Researcher: The binder, a nanobody, covers a largely hydrophobic surface of the ribosomal silencing factor RsfS from Spirochaetota, where a loop and a helical stretch border the face of a sheet.

The target sequence is: MKKEQEIAKEFIKILDDKKVEDISCIMISEALPIADYFIIGTVQSSHQVSAIVKEAEDLARKFNFRIINRHATEQNGWFLLDFNIVIIHLFTPEMREYYQLENLWKKYAVNKESLEPLKH

The starting nanobody is: QVQLVESGGGLVQAGGSLRLSCAVSGRTSSILAVGWFRQAPGKEREFVAGILLPYNYTYVADSAKGRFTISRDNAKNSVYLQMDSLKPEDTALYYCAASTRLVVLKDAEEEDFDYWGQGTQVTVSS

Predicted complex (target, then binder):
């Protein structure tokens, strides 16, 4: 099991524990050399996002990562958390439908529990 | 809602350099990708380089790889195309384009971009 997969699964667990909806995972390293995984989910409030950020930052500290940057504001309904190996994308329902991020890189999608490629 | 203005074109000798600027105004926070296209006389417009703003990820087409660099300056809401080692075949009208969606830059096409500038002429003499 690759170290990157273990890290991604820990972030997915945080999102799941915080009731993030429709969690998707993309092995983005196959398409863009900016991270190993995108983790995508739907959130309903900024309070939910704040709780996720706190937990994710604590996890990143355990793995000796720095938070590289946060992009997108609450005004856009898109919260981007860059943890180097993993980039987490949290959307309000409206903005998830608008961007359709996972559709853009659909062929690199992986099962969120196993992180194995989805079958064609 | 979004306006793009190119500048920095001109006449330059082969082997020379130019820096094109794309000033972005209006609802700039909605822009996720910026690209440069070019159109030589009698040819179709072709993708040259692009940047995905949320990730600061850049891509340069094979014809310009190693010679052109794309970058951004958030303070000035501008995107730049640095063109080095210019060749006569780089002569074209260069367009800046912007998208409110993420774009697969290696496969970028005109229809991926929502807003367009008027273009700036680059002429490379031999």
């Amino acid at each position: 099991m690759k170290k990157e997969q273990e890290i991604a699964k820990e972030f997915i667990k945080i999102l799941d524990d915080k009731k993030v909806e429709d969690i998707s995972c993309i092995m983005i390293s196959e398409a863009l050399p900016i991270a190993d995984y995108f983790i995508i989910g739907t959130v309903q409030s900024s309070h939910q996002v704040s709780a996720i950020v706190k937990e994710a930052e604590d996890l990143a500290r355990k793995f000796n990562f720095r938070i590289i940057n946060r992009h997108a504001t609450e005004q856009n309904g898109w919260f981007l958390l860059d943890f180097n190996i993993v980039i987490i994308h949290l959307f309000t329902p409206e903005m998830r439908e608008y961007y359709q991020l996972e559709n853009l890189w659909k062929k690199y999608a992986v099962n969120k529990e196993s992180l194995e490629p989805l079958k064609h | 809602q979004v306006q793009l203005v190119e500048s920095g074109g001109g006449l330059v000798q082969a082997g020379g350099s130019l820096r094109l600027s794309c000033a972005v105004s209006g609802r700039t926070s909605s822009i996720l990708a910026v690209g440069w296209f070019r159109q030589a006389p009698g040819k179709e417009r072709e993708f040259v380089a692009g940047i995905l703003l949320p990730y600061n990820y850049t891509y340069v087409a094979d014809s310009a790889k190693g010679r052109f660099t794309i970058s951004r300056d958030n303070a000035k809401n501008s995107v730049y195309l640095q063109m080095d080692s210019l060749k006569p075949e780089d002569t074209a009208l260069y367009y800046c384009a912007a998208s409110t969606r993420l774009v697969v830059l290696k496969d970028a096409e005109e229809e991926d971009f929502d807003y367009w500038g008027q273009g700036t002429q680059v002429t490379v003499s031999s």

Numbering is sequential along each chain, with no antibody scheme. What touches what?

Modeller: All structures and outcomes here are predicted, and none is measured. In CDR2, the binder's Y55 lies among target I34, F38, L80, I87 and H89, hydrogen bonding to H89. Its P54 meets target W78, and its Y57 covers the target loop at L32, P33 and I34. In CDR1, the binder's own L32 rests against target W78 and Y99. In CDR3, binder L102 and V104 meet target W105 and L104, respectively.

Researcher: What does L to P at position 102, in CDR3, do?

Modeller: The modelled interface improves. Leucine leaned on target W105, whereas proline settles against target Y99 and L101, although binder P54 loses its contact with W78. The compact ring may fit here while stiffening the loop. P102 is carried forward.

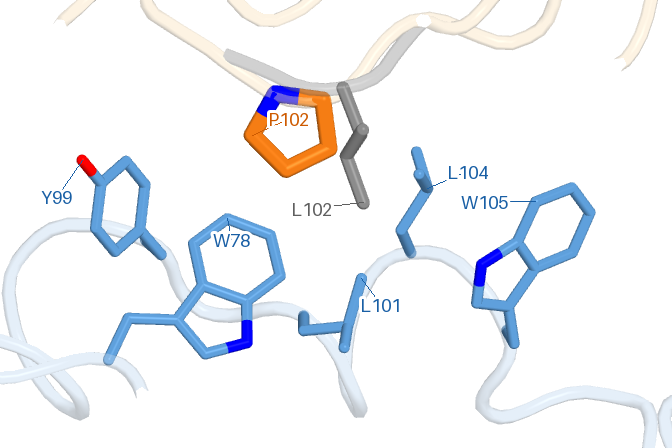
L to P at position 102 near target W78, Y99, L101, L104 and W105, with the old side chain gray, the new one orange and target residues blue. Here and below, any dashes link polar atoms that lie close in one sampled model; a bond that most other predictions lack is treated as absent in the text.

Researcher: What about S to G at position 29, Y to M at 55 and P to L at 102 together?

Modeller: That variant is strongly disfavored by the calculation. It has no reliable placement on the target. Before, binder S29 in CDR1 made a backbone hydrogen bond to target Q75, Y55 filled its hydrophobic site, and P102 met Y99 and L101. With all three changed, no single substitution can be blamed.

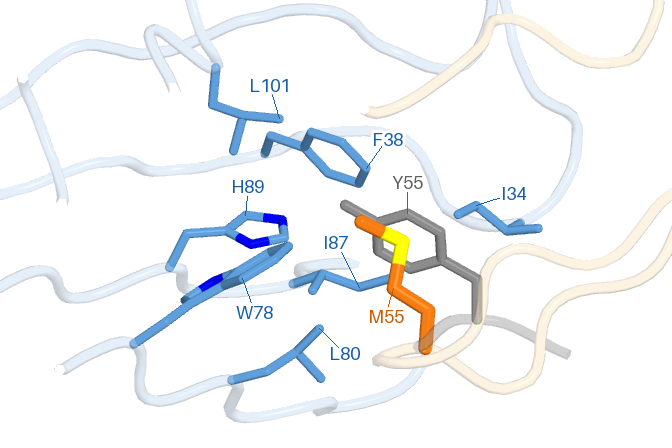
Y to M at position 55, with target I34, F38, W78, L80, I87, H89 and L101.

Researcher: And V to N at position 104, in CDR3?

Modeller: It outperforms the best design so far in silico. Valine touched target L104 and W105, and asparagine keeps only W105, but binder K106 gains a hydrogen bond to the backbone of target A31. Perhaps asparagine lets the loop settle so that this bond forms. N104 joins P102 in the best design so far.

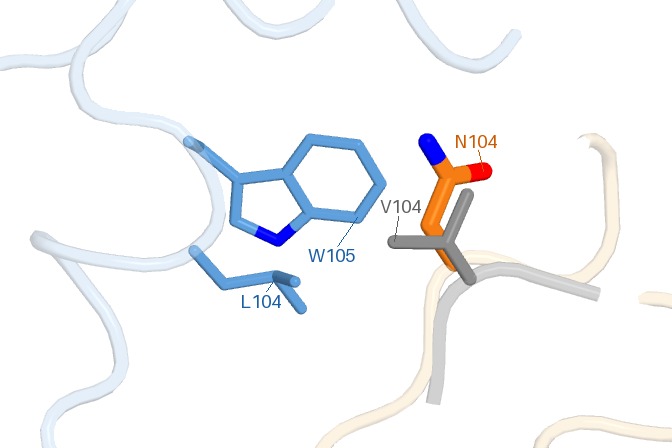
V to N at position 104, beside target L104 and W105.

Researcher: How does Y to H at position 57, in CDR2, fare?

Modeller: The variant is much less likely to bind, by the model. Tyrosine spanned target L32, P33 and I34, while histidine no longer reaches L32. A smaller, more polar ring probably covers this nonpolar loop poorly, so Y57 stays.

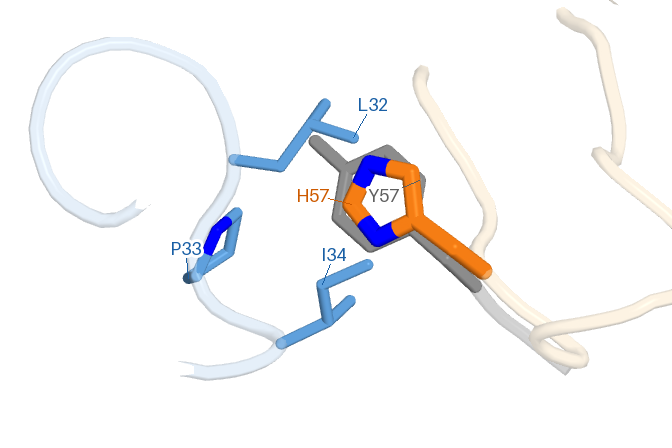
Y to H at position 57, beside target L32, P33 and I34.

Researcher: Suppose we combine L to F at position 32, P to A at 102 and N to D at 104.

Modeller: That is expected to hurt. Binder F32 keeps target W78 but trades Y99 for L101. Binder A102 only grazes target Y99, L101 and L104, and binder D104 only brushes target L104 and W105. Binder P54 regains W78 and T100 hydrogen bonds to target Y98, but these gains apparently cannot offset the looser CDR3 packing. The set is dropped.

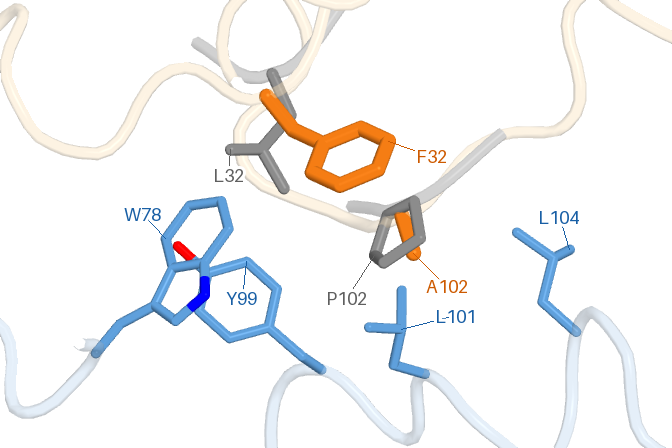
L to F at position 32 and P to A at 102, with target W78, Y99, L101 and L104.

Researcher: What happens with L to N at position 32, in CDR1?

Modeller: The modelled interface is about as good as before. Asparagine keeps target W78 and lets go of Y99, while binder S29 and T100 gain hydrogen bonds to target Q75 and Y98, respectively. The loss and gains may cancel. The best design so far keeps leucine.

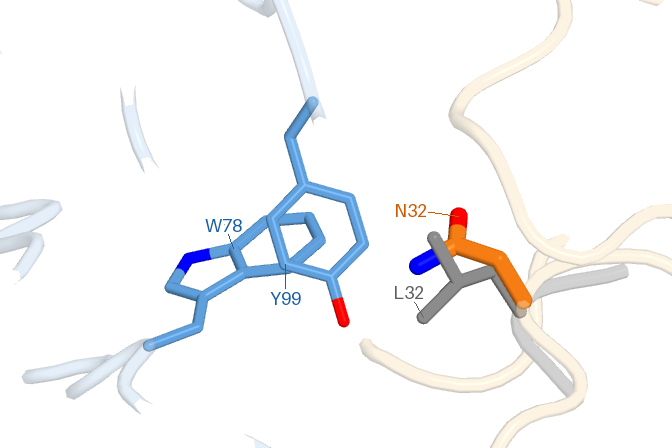
L to N at position 32, beside target W78 and Y99.

Researcher: Take P to L at position 102, N to L at 104 and K to P at 106, all in CDR3.

Modeller: The modelled interface deteriorates sharply. Binder L102 meets target W78, L101 and W105 but leaves Y99. The leucine at 104 makes only glancing contact with target L32, L104 and W105. Proline at 106 cannot donate the hydrogen bond that lysine made to target A31, and merely skims target L32. Any of these could contribute, and none is kept.

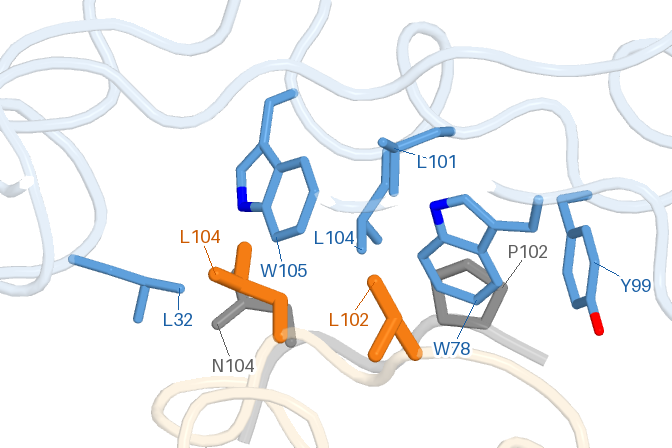
P to L at position 102 and N to L at 104, with target L32, W78, Y99, L101, L104 and W105.

Researcher: What about Y to F at position 55, in CDR2?

Modeller: It underperforms badly in silico. The model finds no dependable binding arrangement. Phenylalanine keeps the ring that lay among target I34, F38, L80 and I87, and lacks only the hydroxyl. That suggests the hydrogen bond to target H89 helps fix the binder in place. Tyrosine stays.

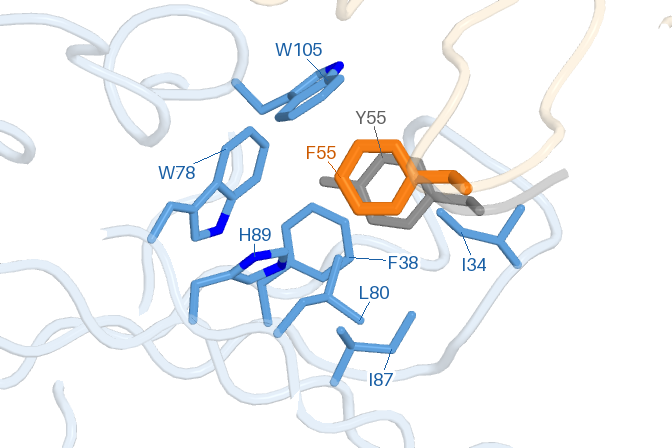
Y to F at position 55, with target I34, F38, W78, L80, I87, H89 and W105.

Researcher: And T to R at position 100, in CDR3?

Modeller: The calculation shows no real preference. Threonine and arginine both just brush target Y98 and Y99, so the added length and charge seem to find little use. The best design so far is unchanged.

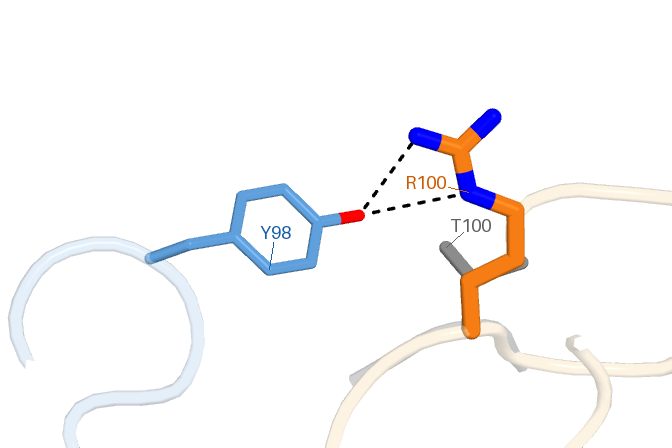
T to R at position 100, beside target Y98.

Researcher: How does P to L at position 102 do by itself?

Modeller: It is disfavored by the calculation. Leucine gives up target Y99 and L101 for W105, and binder N104 loses its own contact with W105. The leucine may displace its neighbor or change the loop's shape. Proline is retained.

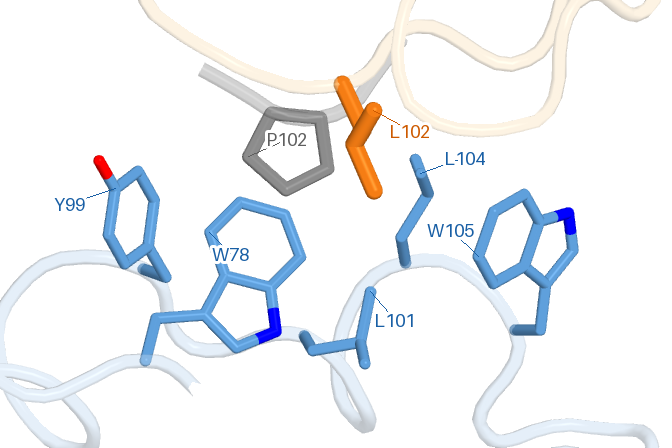
P to L at position 102, with target W78, Y99, L101, L104 and W105.

Researcher: What does R to K at position 101, in CDR3, change?

Modeller: The variant is about equally likely to bind, by the model. Arginine had no consistent partner, whereas lysine lies against target Y98, presumably through its carbon chain. That contact brings no clear gain, so the substitution is not adopted.

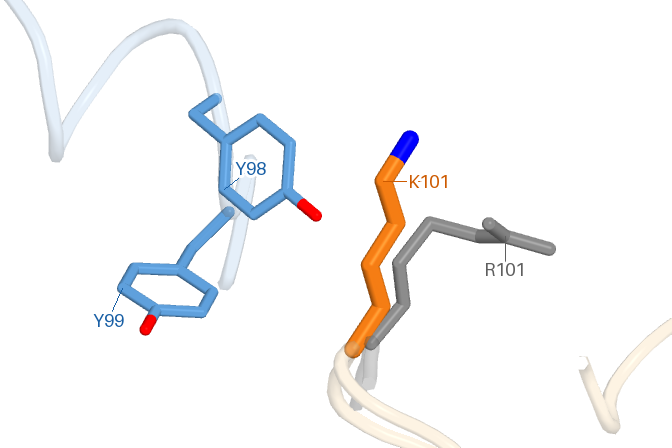
R to K at position 101, beside target Y98 and Y99.

Researcher: Consider L to V at position 52, in CDR2.

Modeller: That is expected to hurt considerably. Leucine only grazed target L32, and valine has no persistent contact. Yet the binder moves on the target, and its Y55 loses target I87. The small direct contact hardly explains this, so leucine may support the shape of CDR2. It stays.

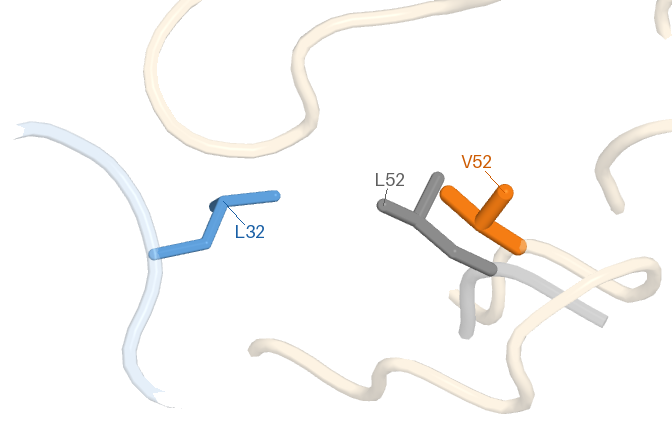
L to V at position 52, beside target L32.

Researcher: What about Y to W at position 55?

Modeller: The calculation strongly disfavors it. No trustworthy complex emerges. Tryptophan is bulkier, and its ring NH sits differently from tyrosine's hydroxyl, so it probably cannot both fit the hydrophobic site and bond to target H89. Y55 remains.

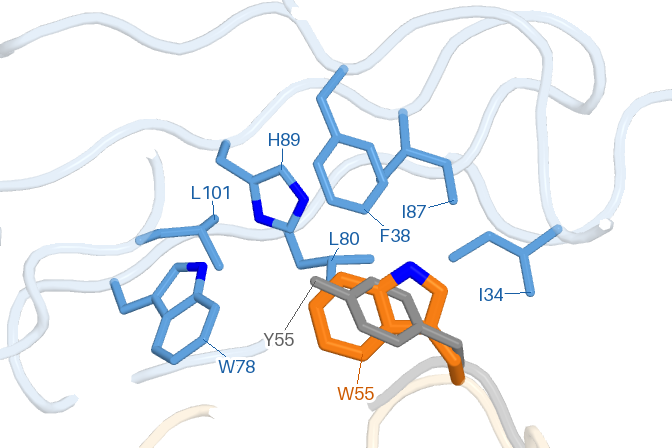
Y to W at position 55, laid onto the earlier design's pose, with target I34, F38, W78, L80, I87, H89 and L101.

Researcher: And P to W at position 102?

Modeller: This variant is far less likely to bind, by the model. It cannot be placed with confidence. Proline sat against target Y99 and L101, and tryptophan may crowd that space while removing the backbone restraint. Proline is kept.

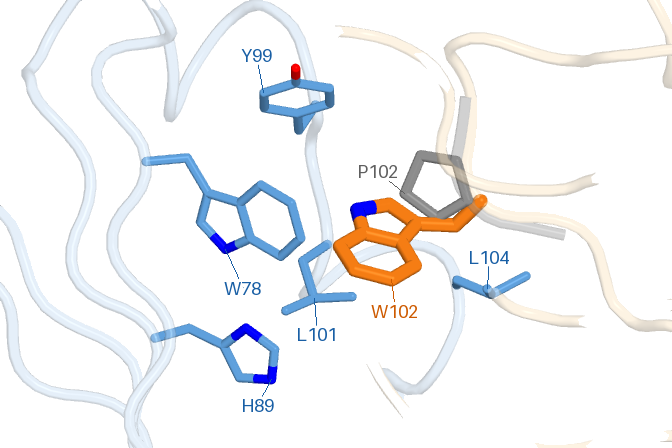
P to W at position 102, with target W78, H89, Y99, L101 and L104.

Researcher: What comes of L to N at position 32, T to R at 100 and R to K at 101 together?

Modeller: The modelled interface improves. Binder K101 lies against target Y98 and now also hydrogen bonds to its backbone. Binder N32 trades leucine's packing for light contact with target Q75, W78 and Y99, while R100 brushes Y98 and Y99 as threonine did. Each substitution was about neutral alone, so the gain appears to need a combination, perhaps one that positions the lysine. All three are carried forward.

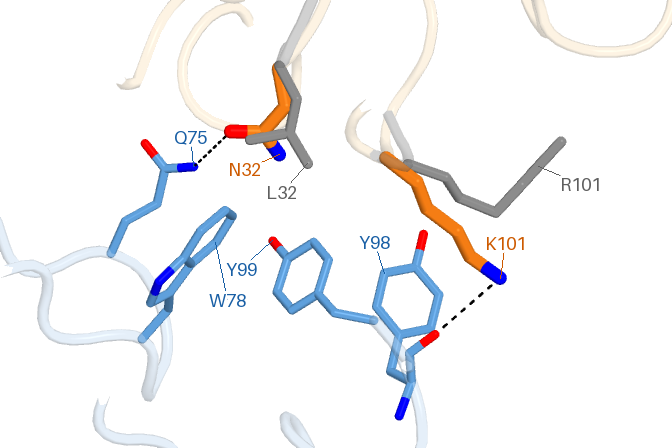
L to N at position 32 and R to K at 101, with target Q75, W78, Y98 and Y99.

Researcher: How about L to T at position 52, Y to Q at 55 and R to Y at 100?

Modeller: The variant underperforms severely in silico. The model cannot settle on a bound position. The substitutions remove the leucine near target L32, the ring near H89 and the arginine near Y98 and Y99. Earlier single substitutions make positions 52 and 55 the likelier causes, though this variant cannot separate them. None is adopted.

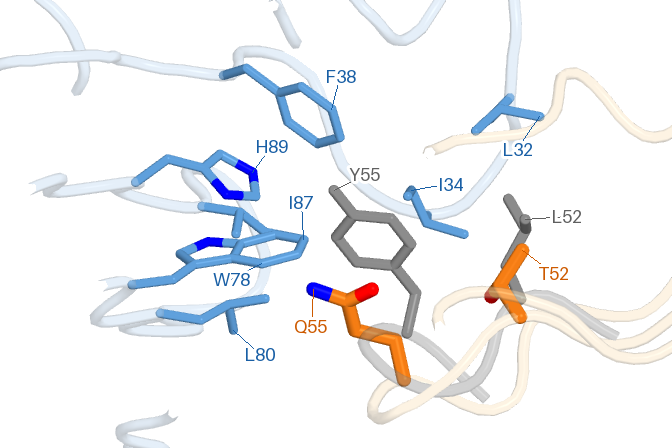
Y to Q at position 55 and L to T at 52, laid onto the earlier design's pose, with target L32, I34, F38, W78, L80, I87 and H89.

Researcher: Which design is best overall?

Modeller: The one with N32, R100, K101, P102 and N104. The calculation favors it far above the start, and its predicted interface is confident.

Its sequence is: QVQLVESGGGLVQAGGSLRLSCAVSGRTSSINAVGWFRQAPGKEREFVAGILLPYNYTYVADSAKGRFTISRDNAKNSVYLQMDSLKPEDTALYYCAASRKPVNLKDAEEEDFDYWGQGTQVTVSS

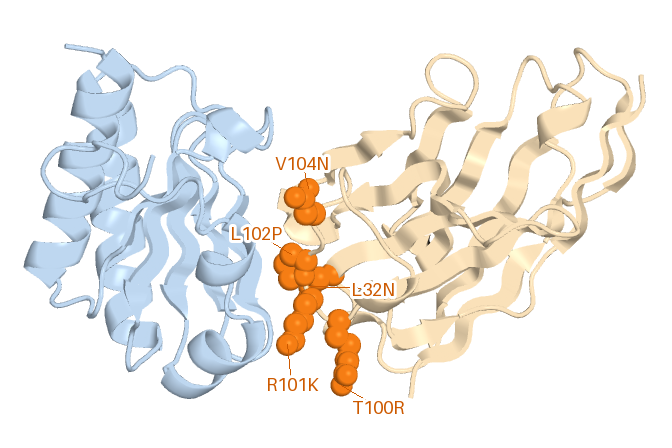
The whole final complex, with the target pale blue, the binder pale orange and side chains that differ from the start as orange spheres.

Researcher: What does this target want from a binder?

Modeller: In CDR2, the predictions favor tyrosine at 55, with a ring for the hydrophobic site and a hydroxyl for target H89. They also favor tyrosine at 57 over the target loop, and leucine at 52. In CDR3, they favor compact proline at 102 against target W78, Y99 and L101, and asparagine at 104 beside W105. Binder K101, alongside N32 and R100, bonds to the backbone of target Y98, and K106 to that of A31. Binder P54 on target W78 and the bond from S29 to Q75 complete the interface. Positions 32 and 100 tolerate the polar substitutions tried. The predictions argue against replacing Y55, even with another aromatic, against smaller side chains at 52 or 57, and against leucine or tryptophan at 102.